Designing a minibinder for a calponin-homology domain

The target, from a calponin-homology (CH) domain-containing protein of Hexacorallia: MTDSLPTTQNTKLKIGAKWDDEVVSDVCAWITKMTGDSLAHGDQDEFAKSLKTGTTLCKLANAIQPGVIKKPHLNPGKMGFKMMENIGWFVNFIKSYGVQEEYIFVTVDLYEKRNVWGVVLALRALKDKVAEKSG

The starting binder, 84 residues long: NNAEEEFPEAVFGPKFENLSEEEKELVLRFLRKLRRKGYRILVVLAQHDEEDGSLFVHVVYRDKEGRKEQVLLDYEGLIKAISQ

Predicted starting complex, target first:
């Protein structure tokens, strides 16, 4: 499956819906493979809830580049600050890893569910960047 | 409220109104400092942490080059940021 840029391949997605179940399932399967964590993704809310603590995202970053996030909060409980730190560290990682600026999200896109589809696209861009660098 | 009037371009999180007037003023002082640097405020999430009640602040803004940036501060960080 080749990458789709929002402007070139998403003409048919623009017609039907912003949420593409096949893209989400592919991204979630990849994250599960990399981290061992299960992700609920029956809809946008379930997907966002699965990632809200940022623990899986930190594990993903460290699976891609060992030690890149030195002290992830793997047990943040309900501390929003710790969750947002986790997410922010992940965002910084994908920037430095080479994910294109148009796919970089901000913490509230996930934490407040302000742009969950944008988070999915960032994760797909990361997946593609990882494949590119290993090939 | 006064924060939304002073920063009409920004979206404030729903729990901002739960802050004390002193806490709201600290957040506003930080936002004014960012605006004085030429930054455009986009999102302000400021609330008490559910676990321990401590204040945290997350601001998304555009810098002078138009790049979208973000900052996350706890109370101590907010005080330091205002003091500089």

The target site comprises helical residues Gly80, Phe81, Met84, Glu85, Thr107, Val108, Tyr111 and Glu112, and loop residues Pro76 to Met79, Val106 and Arg114. The binder meets it with three strands and a loop. All structures and outcomes here are computational estimates, and none has been measured. Each variant is built from and compared with the incumbent, the best design so far. Edits always refer to the binder.

Problem. How does the starting design respond to E51V in the loop, with Q70S and L72S on the third strand?

Solution. The variant underperforms badly in silico, and no reliable bound structure emerges. In the incumbent, Glu51 lies against target Lys78 and Met79, Gln70 hydrogen-bonds to target Thr107, and Leu72 rests on target Phe81, Met84 and Glu85. Shorter side chains may give up both polar reach and hydrophobic cover, but no single edit can be blamed.

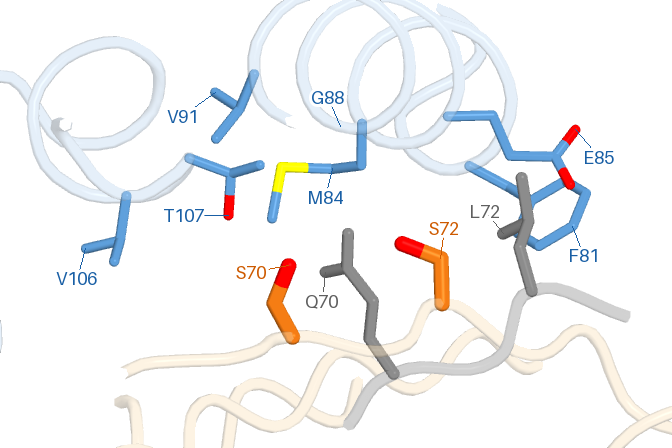
L72S and Q70S near target Phe81, Met84, Glu85, Val106 and Thr107, with old side chains gray, new ones orange and target residues blue. Only one of the repeated predictions is pictured each time, with dashes for its possible hydrogen bonds; the discussion ignores those that don't recur across predictions.

Problem. What follows from Q47L, F56R and L73H, one edit on each strand?

Solution. Together they are expected to hurt severely, leaving the binder's placement uncertain. Binder Gln47 and Leu73 have little contact to lose, whereas Phe56 covers target Gly80, Phe81 and Met84. A charge on that nonpolar patch is a plausible culprit, though this variant does not isolate it.

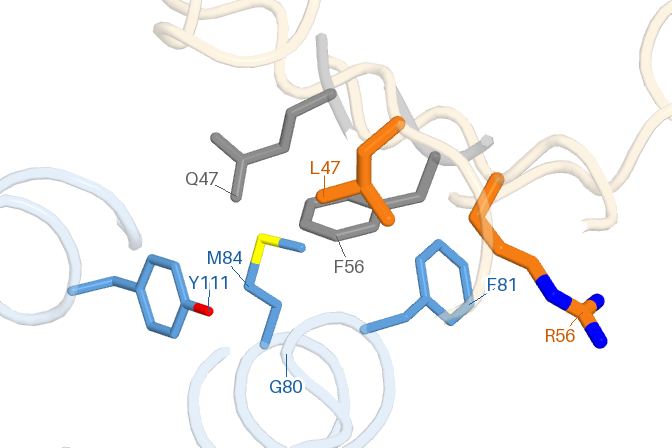
F56R and Q47L with target Gly80, Phe81, Met84 and Tyr111.

Problem. Does L45Y, on the first strand, help or hurt?

Solution. It is expected to hurt. Leu45 touches target Met84, Val108 and Glu112. Tyrosine keeps the latter two and hydrogen-bonds to target Arg114, but leaves Met84, while binder Glu51 loses its bond to the target's Lys78 backbone. The new bond apparently cannot repay the lost fit.

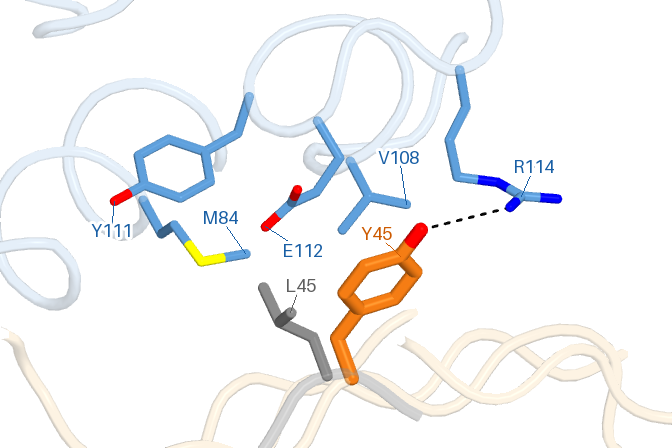
L45Y with target Met84, Val108, Tyr111, Glu112 and Arg114.

Problem. How do E51F, K68R and L72W fare together?

Solution. In silico they fall far behind the incumbent, without a dependable binding arrangement. Arginine preserves the charge of Lys68, which lies on target Val106, but the aromatic rings replace Glu51 at target Lys78 and Leu72 at target Phe81 and Met84. Crowding is possible, although the cause remains unresolved.

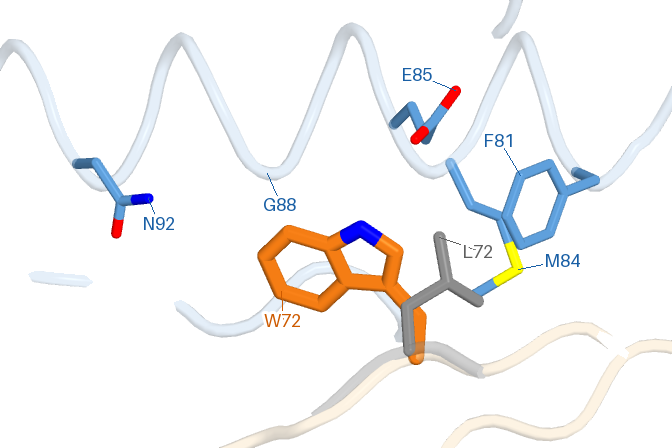
L72W, laid onto the earlier design's pose, with target Phe81, Met84, Glu85, Gly88 and Asn92.

Problem. What does L73F do on the third strand?

Solution. This variant underperforms in silico. Leucine and phenylalanine both merely graze target Phe81, so the contacts do not explain the decline.

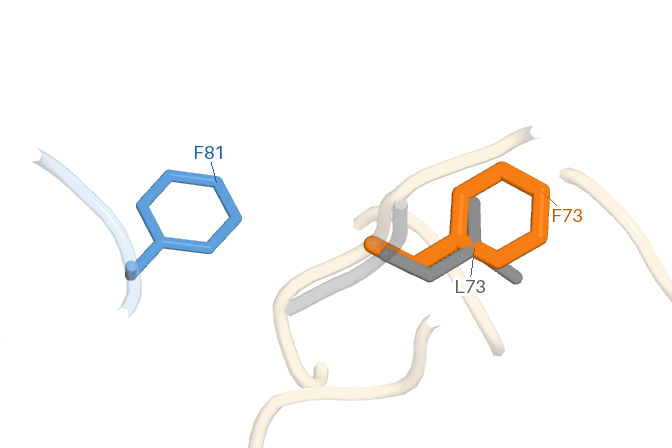
L73F beside target Phe81.

Problem. What is the effect of F56D, on the second strand?

Solution. The predicted harm is large, and the binder has no trustworthy position on the target. This edit alone removes the ring covering target Gly80, Phe81 and Met84. A short carboxylate probably cannot fill that space and is costly to shield from water. Both charges tried here accompany steep losses, consistent with a need for nonpolar bulk.

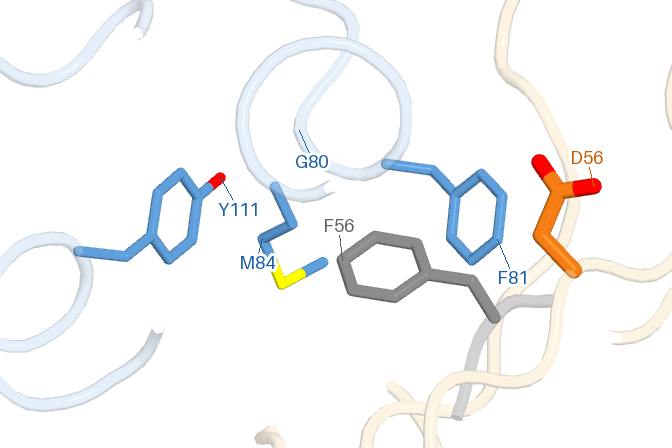
F56D with target Gly80, Phe81, Met84 and Tyr111.

Problem. How do H58L and Q70E, on neighboring strands, perform with E76K in the second helix?

Solution. The variant outperforms the incumbent in silico, and all three edits carry forward. His58 touches target Met84, whereas Leu58 also reaches target Thr107 and Val108. Glu70 keeps glutamine's contact with target Val106 and its hydrogen bonds to Thr107, backbone included, and now nestles against Thr107 too. Position 76 makes no lasting target contact with either side chain. A closer fit around Thr107 may help, but the credit cannot be divided.

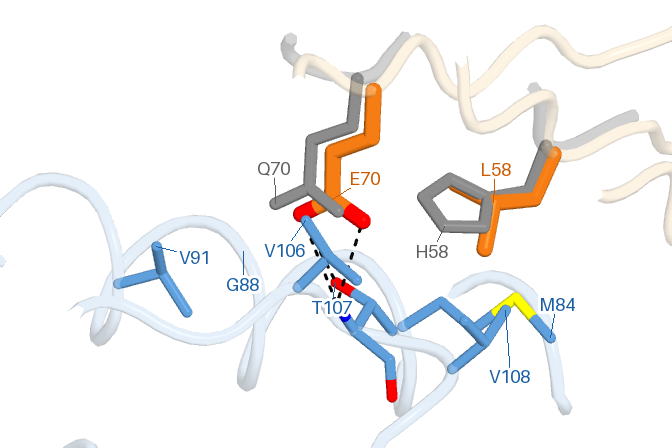
Q70E and H58L with target Met84, Val106, Thr107 and Val108.

Problem. What comes of V43I on the first strand, E50W in the loop and E70R on the third strand?

Solution. The combination is expected to hurt greatly. Ile43 turns glancing contact with target Val108 and Arg114 into firmer packing, and Trp50 does likewise at target Lys78. Arg70, however, abandons target Val106 and Thr107 and hydrogen-bonds to target Asn92 and the Gly88 backbone. Losing the Thr107 anchor may outweigh the additions, though the edits are not separated.

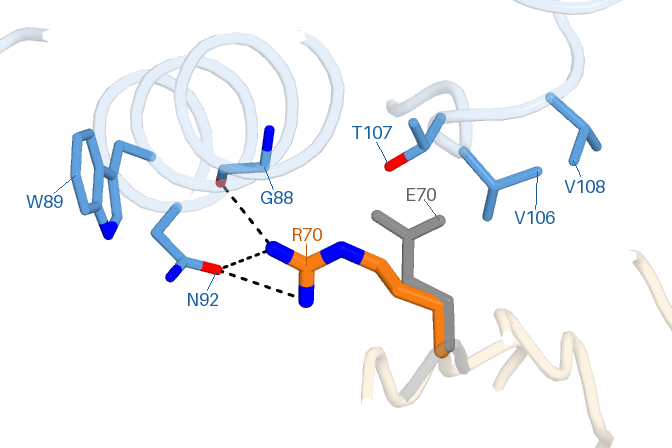
E70R with target Gly88, Asn92, Val106 and Thr107.

Problem. How does the conservative edit E70D compare?

Solution. It underperforms in silico. Aspartate retains the hydrogen bonds to target Thr107 but loses glutamate's packing against Val106 and Thr107. Since the charge is unchanged, the extra methylene of glutamate seems to matter.

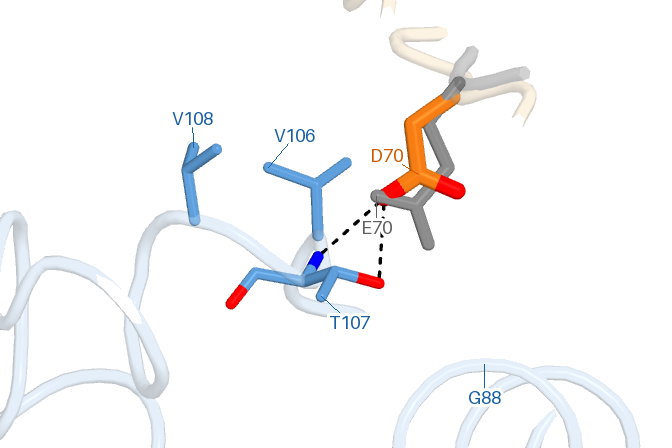
E70D with target Gly88, Val106, Thr107 and Val108.

Problem. What happens with D49N, on the first strand?

Solution. It is expected to help, and this variant becomes the incumbent. In the preceding design, Asp49 touches target Met79 and hydrogen-bonds to the Phe81 backbone. Asn49 keeps both and also bonds to the Gly80 backbone, while binder Asp52 settles against Met79. A neutral amide can donate as well as accept hydrogen bonds and is easier to bury than a carboxylate, which may suit this stretch.

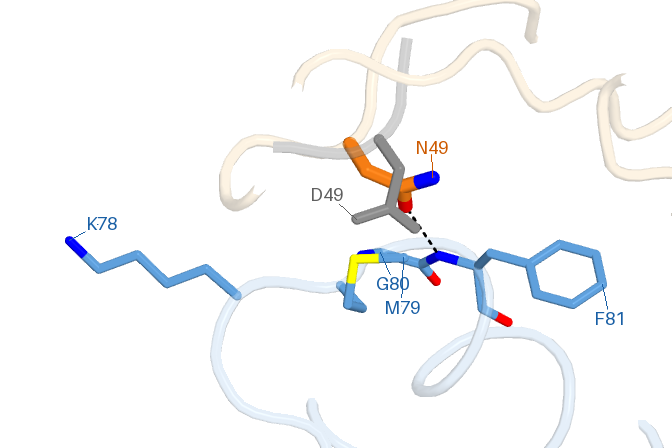
D49N with target Lys78, Met79, Gly80 and Phe81.

Problem. Does L72K, on the third strand, help or hurt?

Solution. It underperforms by a wide margin in silico. Lysine still touches target Met84 and Glu85 but loses leucine's contact with Phe81. Although target Glu85 offers an opposite charge, no salt bridge appears. A branched hydrophobic side chain seems to fit better.

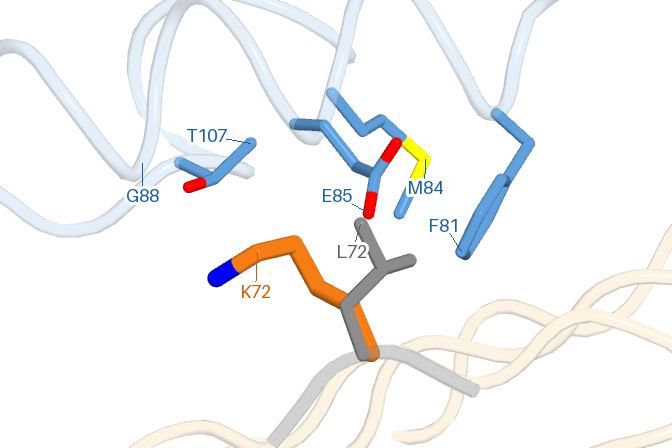
L72K with target Phe81, Met84 and Glu85.

Problem. How does D74P fare on the same strand?

Solution. It is expected to hurt. Both aspartate and proline rest on target Phe81, so the contacts offer no explanation. Proline lacks a backbone NH and restricts the chain, which could disturb the strand.

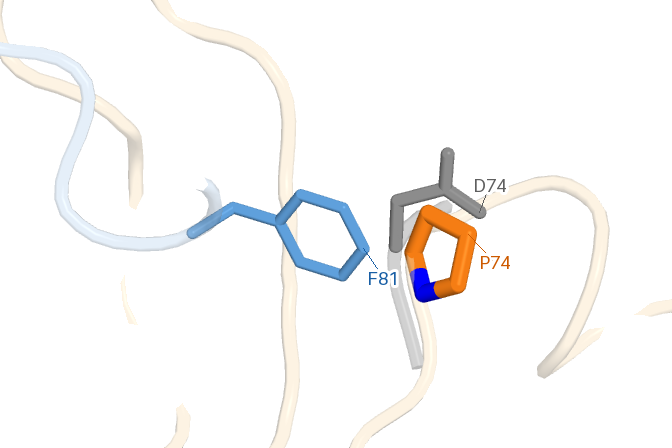
D74P beside target Phe81.

Problem. What results from combining N49V, E51W and L72S?

Solution. The variant trails far behind in silico, with no credible bound arrangement. Valine lacks the amide that suits Asn49 to the target's Gly80 and Phe81 backbone. Tryptophan replaces Glu51 at target Lys78, and serine removes most of Leu72's hydrophobic surface. Any of these could contribute.

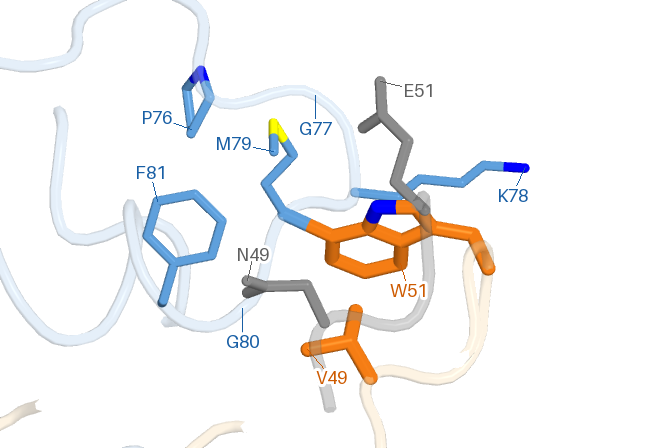
E51W and N49V with target Lys78, Met79, Gly80 and Phe81.

Problem. What does the charge reversal K68E do on the third strand?

Solution. The variant underperforms in silico. Lys68 lies against target Val106, while Glu68 leaves it to form salt bridges with target Lys12 and Arg114. Exposed ion pairs compete with water and may be worth less than the packing they replace.

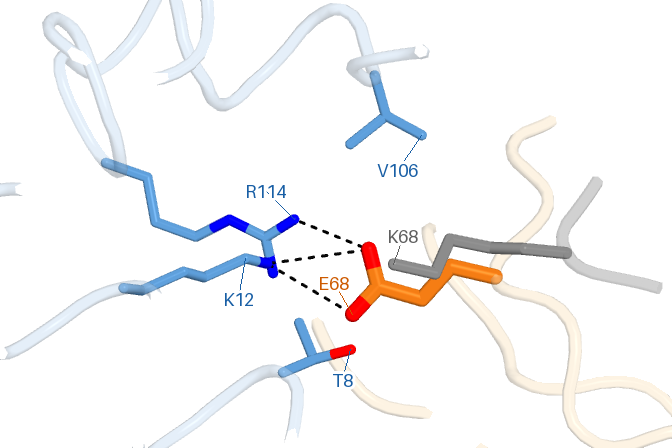
K68E with target Lys12, Val106 and Arg114.

Problem. How does L58N, on the second strand, compare?

Solution. It outperforms the incumbent in silico and takes its place. Leu58 packs against target Met84, Thr107 and Val108. Asn58 keeps Met84 and trades the other packing for a hydrogen bond to Thr107, while binder Val43 gains contact with target Arg114. A small amide plausibly serves the threonine hydroxyl better than a hydrocarbon does.

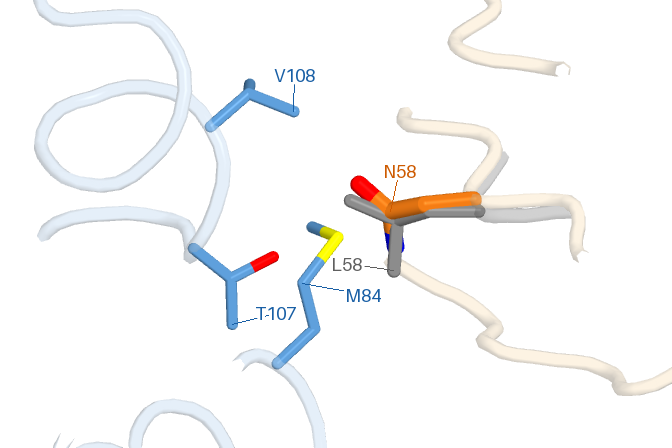
L58N with target Met84, Thr107 and Val108.

Problem. What is the effect of E50P in the loop?

Solution. It is expected to hurt greatly. Glu50 packs against target Lys78 and shares a backbone-to-backbone hydrogen bond with it, whereas Pro50 only brushes Lys78 and Gly80. Binder Glu51 also loses its backbone pairing with Lys78, and Asn58 its bond to target Thr107. Proline's rigid ring and missing NH probably disrupt the loop, with effects that spread across the interface.

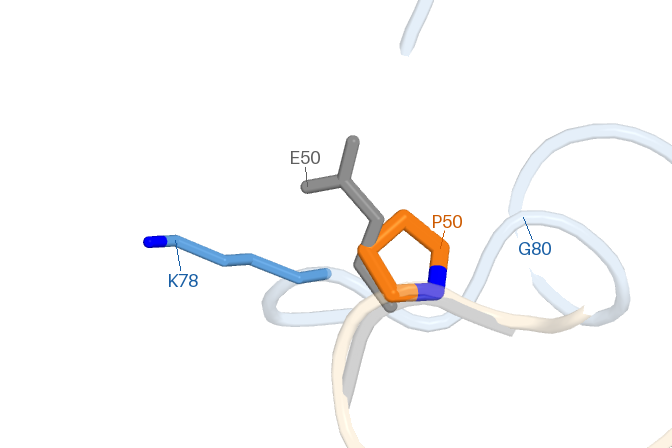
E50P with target Lys78 and Gly80.

The best design overall carries D49N, H58N (by way of leucine), Q70E and E76K. It far outperforms the start in silico, and its interface is predicted with confidence.

Its sequence: NNAEEEFPEAVFGPKFENLSEEEKELVLRFLRKLRRKGYRILVVLAQHNEEDGSLFVNVVYRDKEGRKEEVLLDYKGLIKAISQ

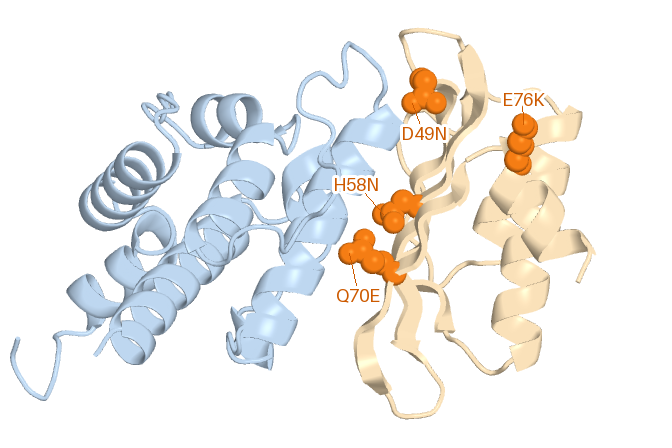
The whole final complex, with the target pale blue, the binder pale orange and side chains that differ from the start as orange spheres.

The predictions favor a hydrophobic center, with binder Phe56 and Leu72 over target Phe81 and Met84, and Leu45 spanning target Met84, Val108, Tyr111 and Glu112. Around it they favor well-fitted polar groups: Asn49 at the target's Gly80 and Phe81 backbone, and Asn58 and the long Glu70 at target Thr107. Binder Glu50 and Glu51 pair with the target's Lys78 backbone, while Val60 and Lys68 cover target Val106.

They disfavor aspartate at binder position 56 or 70, lysine at 72, proline at 50 or 74, and aromatic rings at 45 or 73. New polar bonds also seem a poor trade when they cost position 45 its contact with target Met84, or position 68 its contact with target Val106.